# Substitutions in a minibinder against an Asgard group redox-active protein

The target is a redox-active protein from the Asgard group, and the sequence used here may be just one of its domains.

Target sequence: MSDIINEAKKYWENGFNCSQAAACGILDYYGYKQQSNVLKKALLPFGGGIGERSICGSLTGALAGLSSILHERGIEKDTIYKMTKKLKERFKEEIGTLYCKEILLEFTLPDGSIEFNTPGRRKTCDNTVFQAVSIVKEIIDAL

The binder is a helical miniprotein of 65 residues.

Starting sequence: NFYEFIRRNPEFREQLYELRRMRAAVDENAEEDDEESERLFREYWAARRAFISDPETQALLRELQ

Predicted structure:
Amino acid sequence: MSDIINEAKKYWENGFNCSQAAACGILDYYGYKQQSNVLKKALLPFGGGIGERSICGSLTGALAGLSSILHERGIEKDTIYKMTKKLKERFKEEIGTLYCKEILLEFTLPDGSIEFNTPGRRKTCDNTVFQAVSIVKEIIDAL
Amino acid sequence: NFYEFIRRNPEFREQLYELRRMRAAVDENAEEDDEESERLFREYWAARRAFISDPETQALLRELQ
Repeated sequence: MSDIINEAKKYWENGFNCSQAAACGILDYYGYKQQSNVLKKALLPFGGGIGERSICGSLTGALAGLSSILHERGIEKDTIYKMTKKLKERFKEEIGTLYCKEILLEFTLPDGSIEFNTPGRRKTCDNTVFQAVSIVKEIIDAL
Repeated sequence: NFYEFIRRNPEFREQLYELRRMRAAVDENAEEDDEESERLFREYWAARRAFISDPETQALLRELQ
């Protein structure tokens, strides 16, 4: 298991949502502690696809972490857009979709709501966090 | 109503239930933490990815919206 995944697990296994865990794991891994502490607070509402089963929280957290690092390294705006677009594309290739509702389709109850209190749902979300931070690592390391 | 949606779409329902069966096998072997359990998860994840990303699945999910 890579060290960036272990950094994300410090949050994910300690009561933080997938957006917080992805962002703070990435930022801690690269030594951006002050930004990690800020995003830990800011990304709370992004869990559960912003509470609406929309864009996956692992992706929103990874986007925030990646953009923060690229900005701190003086990367110009157009290149940041290209790199974050690459993150979104590779996330979709690995996960199959960007949307929480679709990621968790197999856990949909007869009434259309999603059953979150299962180990299988947790394991699915685990992998979204791990894949998101791994993709960011690949993008940053290729700089 | 998701139940009515899958009842109207039997091929989608069959694929969904097959995915659920593959996940059950993954869960039954999770504590083994060996090469077989890892293989089952990779096969499950690949099948899941293929199902969700399939254009026919996506078209049906747009109708569910």

The site spans two stretches of the target, roughly Glu93 to Gly112 and Thr118 to Asn127. Their helices and loops present a mixture of charged side chains, hydrophobic groups and exposed backbone. All structures and changes in binding described here are predictions, not measurements. Each trial is made on the best design so far, called the template, and compared with it.

1. Y44L, in the binder's third helix, gives a predicted gain. Tyr44 lies against target Glu106 and hydrogen-bonds to it, whereas leucine makes no lasting contact with the target. Binder Leu19 also loses touch with target Glu106, and binder Arg48 with target Ile103. These losses do not explain the improvement. Y44L is carried forward in the new template.

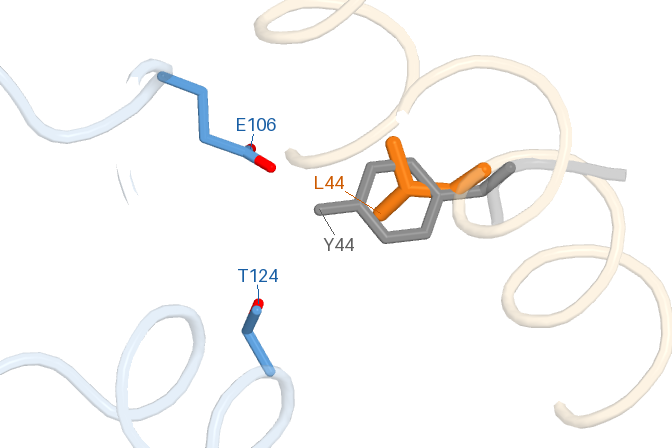
Y44L is shown near target Glu106 and Thr124, with the old side chain gray, the new one orange and target residues blue. Here and below, any dashes link polar atoms that lie close in one sampled model; some don't hold up in repeat predictions, and the text doesn't count them.

2. With R48L, also in the third helix, predicted binding is far weaker. The template's Arg48 donates a hydrogen bond to the backbone of target Ile95, which a leucine side chain cannot do. The variant cannot be placed reliably on the target, so its contacts are unknown, but the result suggests that a long polar side chain matters here. Arg48 stays.

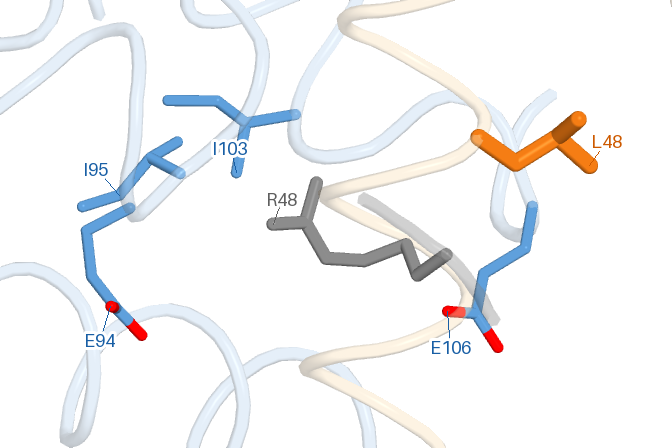
R48L is superimposed on the template's pose beside target Glu94, Ile95, Ile103 and Glu106.

3. F41M is predicted to be damaging. From the third helix, the ring of Phe41 rests on target Lys123 and Asn127, while methionine only grazes Lys123. Nearby, binder Trp45 loses its hydrogen bonds to target Glu94, although binder Arg48 gains a salt bridge to target Glu106. A broad, rigid ring probably covers this patch better than a flexible chain, and the template keeps it.

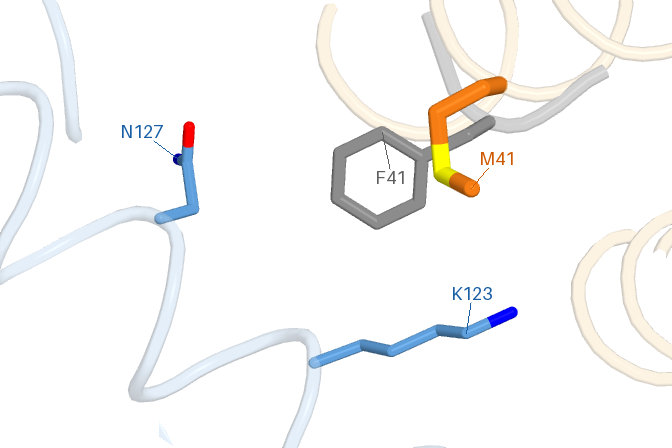
F41M is shown with target Lys123 and Asn127.

4. R23L, in the second helix, leaves predicted binding about the same. Arg23 forms a salt bridge with target Glu106 and hydrogen bonds to target Thr124 and the Gly120 backbone; leucine instead sits against target Phe107 and Gly120. Binder Asp27 and Ala30 now reach target Pro119, while binder Phe2 and Arg48 each lose a hydrogen bond. The gains and losses appear to cancel, and the substitution is not kept.

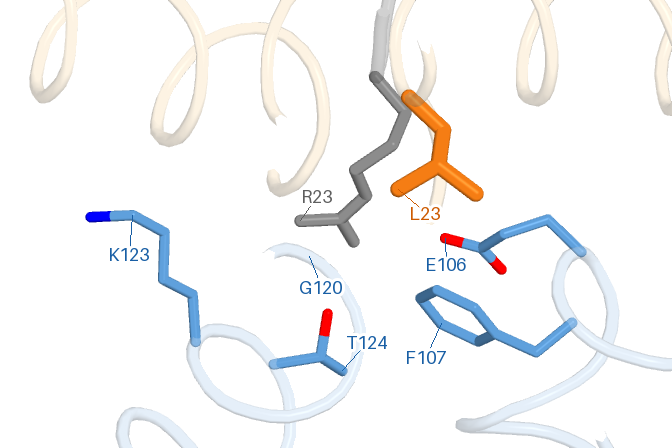
R23L is shown among target Glu106, Phe107, Gly120, Lys123 and Thr124.

5. R23A+W45H is superior by the score. Ala23 gives up the arginine's polar contacts and touches target Phe107, and binder Asp27 gains contact with target Pro119 and a hydrogen bond to the Gly120 backbone. In the third helix, His45 preserves the tryptophan's hydrogen bonds to target Glu94 and its contact with Ile95, but trades packing against target Thr124 and Asn127 for a hydrogen bond to Asn127. Smaller side chains may let the helices settle more comfortably, though neither substitution can be credited alone. Both join Y44L in the template.

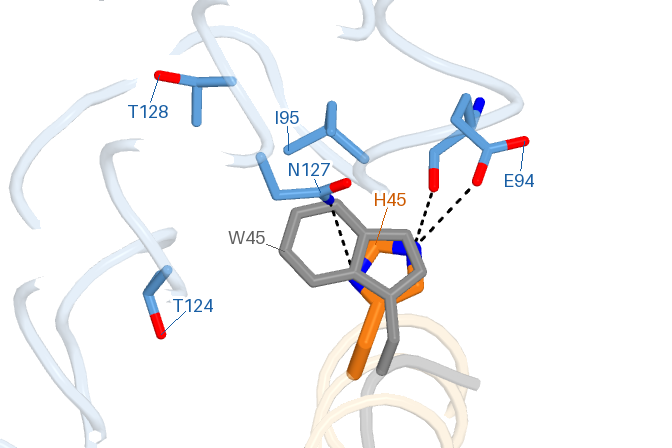
W45H is shown with target Glu94, Ile95, Thr124, Asn127 and Thr128.

6. E63Q is predicted to be tolerated, without benefit. Neither glutamate nor glutamine at this fourth-helix position holds a contact with the target, which is probably why removing the charge makes little difference. The template is unchanged.

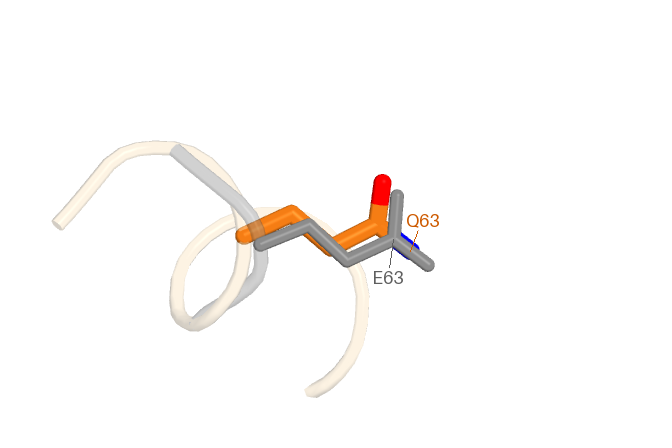
E63Q is shown with no target residue close enough to draw.

7. R49K+S53T brings neither a predicted gain nor a loss. In the third helix, Arg49 forms a salt bridge with target Glu94 and hydrogen-bonds to its backbone. Lysine still lies along target Glu94 and Ile95 but bonds to the Glu93 backbone instead, and Thr53 meets target Gly96 more fully than serine does. Salt bridges from binder Asp34 and Glu38 to target Lys123 also disappear. Such ion pairs compete with water and may be worth little here. Neither substitution is retained.

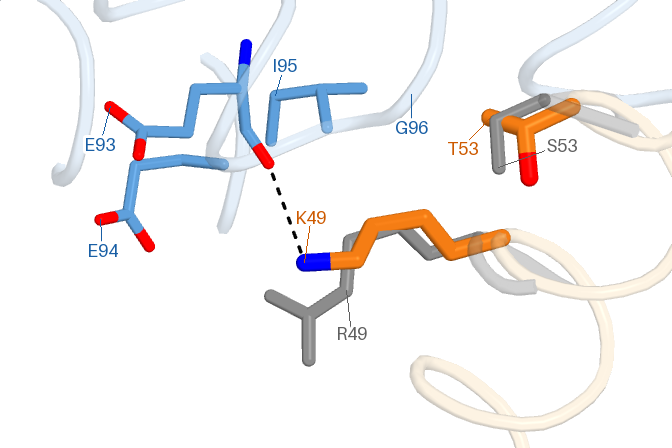
R49K+S53T is shown alongside target Glu93, Glu94, Ile95 and Gly96.

8. For A25E+Q58R, predicted binding is essentially unchanged. Position 25, in the second helix, has no persistent target contact with either side chain. In the fourth helix, the hydrogen bond from Gln58 to target Glu102 becomes a salt bridge from arginine, while both bridges to target Lys123 are lost. The new charge pairing brings no evident net advantage, so the template stands.

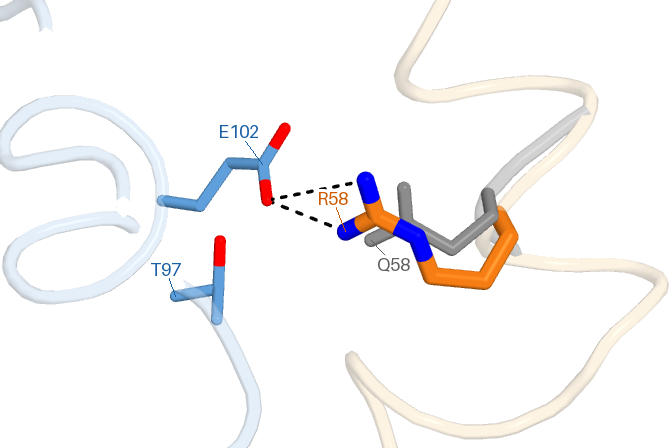
Q58R is shown with target Thr97 and Glu102.

9. R20K, in the second helix, is predicted to be neutral. Like arginine, lysine rests against target Glu106 and hydrogen-bonds to the backbone of target Glu106 and Thr108. Either long, positively charged donor seems able to serve this loop. The template keeps Arg20.

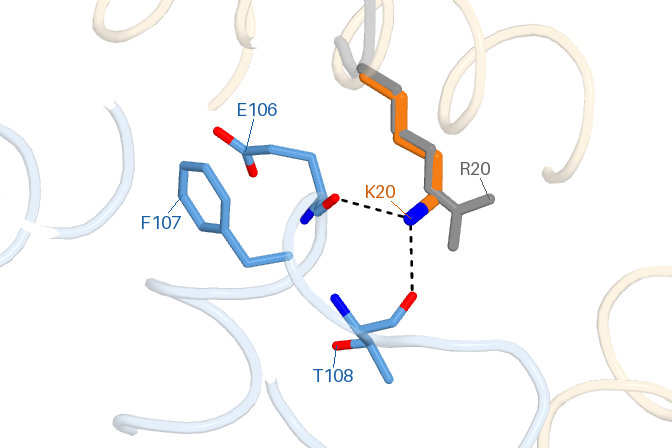
R20K is shown beside target Glu106, Phe107 and Thr108.

10. D34N+F51T produces a predicted loss. Both third-helix positions disengage: Asn34 lacks the aspartate's salt bridge to target Lys123, and Thr51 lacks the phenylalanine's contact with target Leu105. That bridge disappears without a net penalty in trials 7 and 8, which casts suspicion on the lost hydrophobic packing, but neither substitution is tested alone. The pair is dropped.

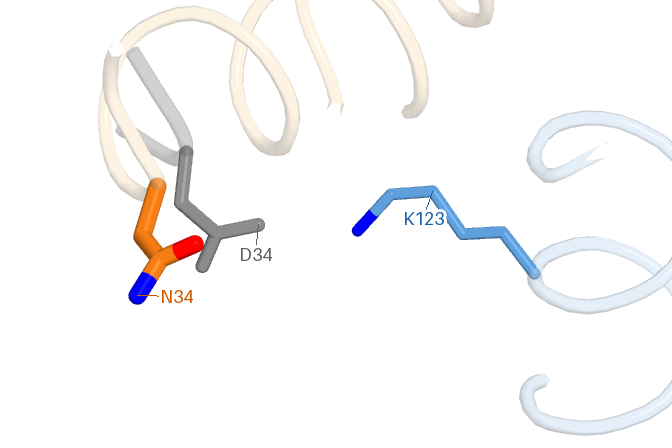
D34N is shown with target Lys123.

11. E43D is level with the template by the score. This third-helix residue keeps its charge and makes no stable target contact at either length. Binder Asp34 and Glu38 again lose their salt bridges to target Lys123, further suggesting that these contribute little. Glu43 remains.

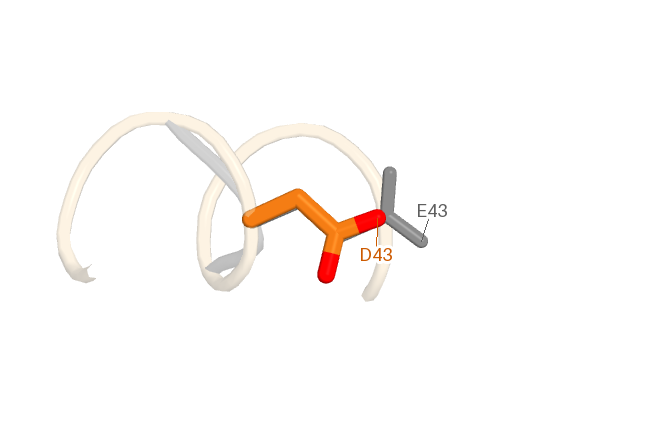
E43D is shown without target residues, as none is near enough.

12. Predicted binding is weaker with L19Y+R48H. Tyr19, in the second helix, touches target Glu106 as leucine does. In the current template, Arg48 lies against target Ile103, Glu106 and Thr124, forming a salt bridge to Glu106 and hydrogen bonds to Thr124 and the Ile103 backbone. Histidine hydrogen-bonds to target Glu106 and the Glu102 backbone, but loses the salt bridge and no longer reaches Thr124. Binder Phe51 also comes away from target Leu105. A shorter, mostly neutral residue at position 48 is a plausible cause, although Tyr19 may contribute. Neither is kept.

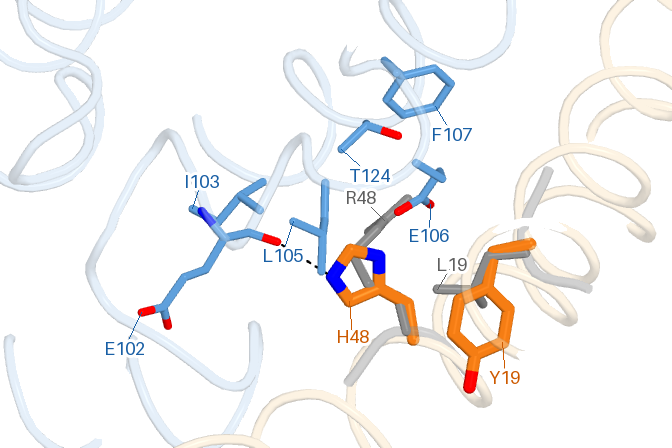
L19Y+R48H is shown with target Glu102, Ile103, Leu105, Glu106, Phe107 and Thr124.

13. E38K+R48V gives a large predicted loss. No reliable bound arrangement emerges, so only the old contacts can guide us. Lys38, in the third helix, puts a positive charge where glutamate pairs with target Lys123, and Val48 has neither the reach nor the polar groups of arginine. The result resembles that of R48L, though the charge reversal may add to it. The pair is rejected.

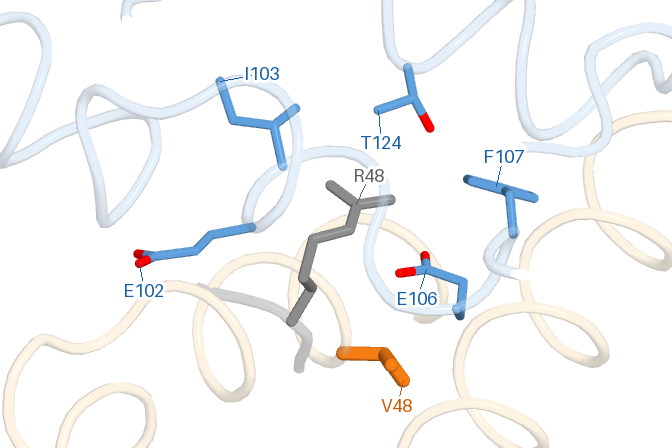
R48V is overlaid on the template's pose near target Glu102, Ile103, Glu106, Phe107 and Thr124.

14. R49K alone is predicted to be tolerated, with no gain. Lysine again exchanges the arginine's bonds to target Glu94 for a hydrogen bond to the Glu93 backbone, here lying against target Ile95 and Gly96. As in trial 7, binder His45 loses its bond to the side chain of target Glu94. This edge of the site seems to accept alternative polar arrangements. Arg49 stays.

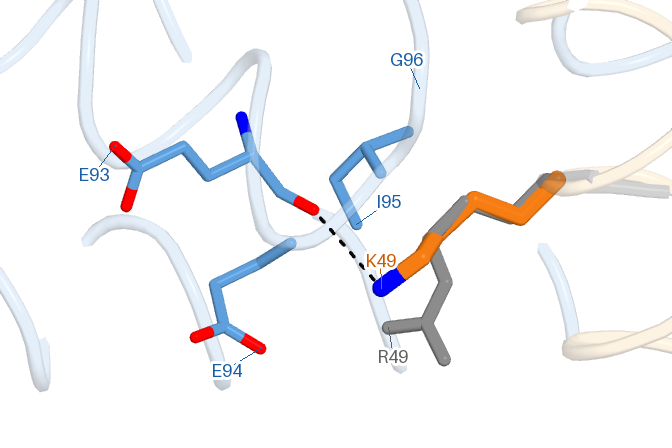
R49K is shown next to target Glu93, Glu94, Ile95 and Gly96.

15. I52H, in the third helix, is inferior by the score. Histidine keeps the isoleucine's contacts with target Gly96 and Thr97, and adds packing and a backbone hydrogen bond at target Glu102. Elsewhere, however, binder Tyr3 parts from target Pro110, and binder Arg48 loses its packing against target Glu106. The polar ring may be costly to bury, or may shift the binder's seating. Ile52 is retained.

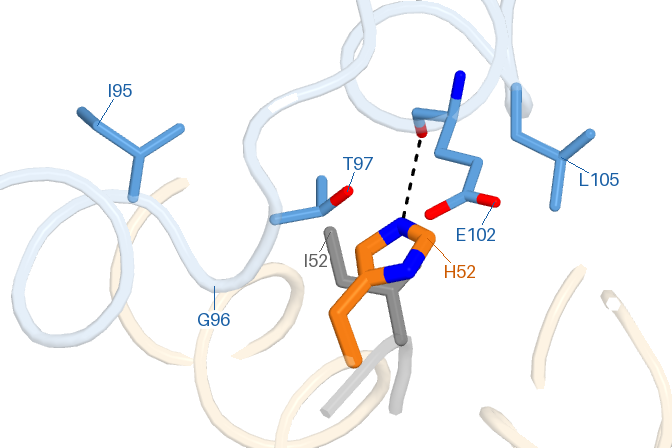
I52H is shown among target Ile95, Gly96, Thr97, Glu102 and Leu105.

16. Y3R, in the first helix, makes little difference to predicted binding. Both residues lean on target Pro110 and form a backbone-to-backbone hydrogen bond with it. That bond needs no particular side chain, which may explain why such different residues fare alike. The template keeps Tyr3.

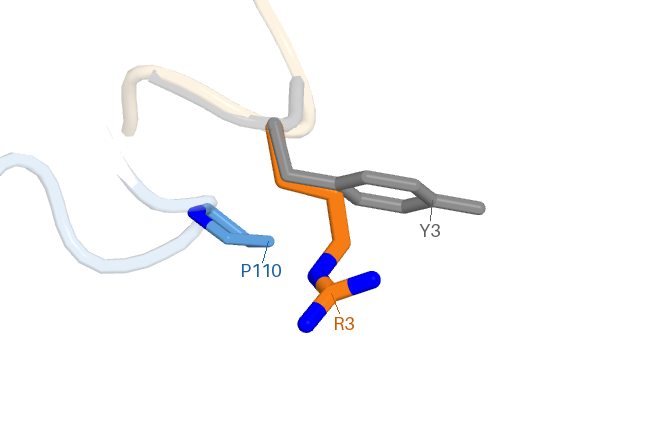
Y3R is shown with target Pro110.

The best design is the template from trial 5, carrying R23A+Y44L+W45H. Its predicted binding is far stronger than that of the starting design, and its interface is modelled with confidence.

Final sequence: NFYEFIRRNPEFREQLYELRRMAAAVDENAEEDDEESERLFRELHAARRAFISDPETQALLRELQ

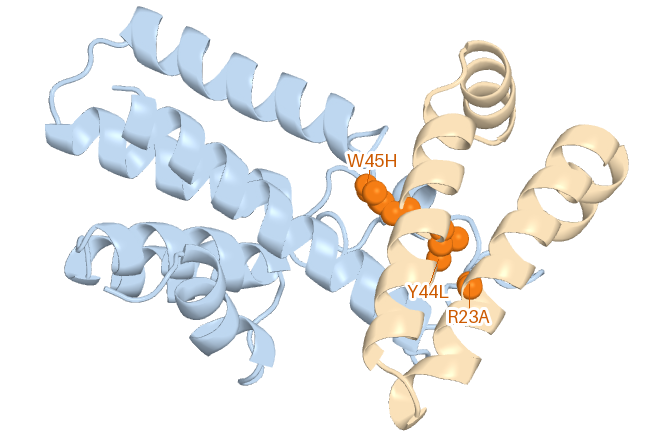
The final complex is shown with the target pale blue, the binder pale orange and the side chains of R23A+Y44L+W45H as orange spheres.

Against this target, the predictions most clearly favor arginine at binder position 48, where it reaches target Ile103, Glu106 and Thr124. Around it they favor hydrophobic packing: binder Phe41 against target Lys123 and Asn127, binder Ile52 over target Gly96 and Thr97, and probably binder Phe51, which joins Phe2, Phe12 and Leu16 around target Leu105. On the binder, they also prefer leucine to tyrosine at 44, and alanine at 23 combined with histidine at 45. Positions 20 and 49 accept either arginine or lysine as a donor to the target's backbone.

The changes to avoid, by these predictions, are a shorter or nonpolar residue at 48, methionine in place of the ring at 41, histidine at 52, and the D34N+F51T pair. Peripheral salt bridges appear to offer little, and an extra hydrogen bond does not by itself mean stronger predicted binding.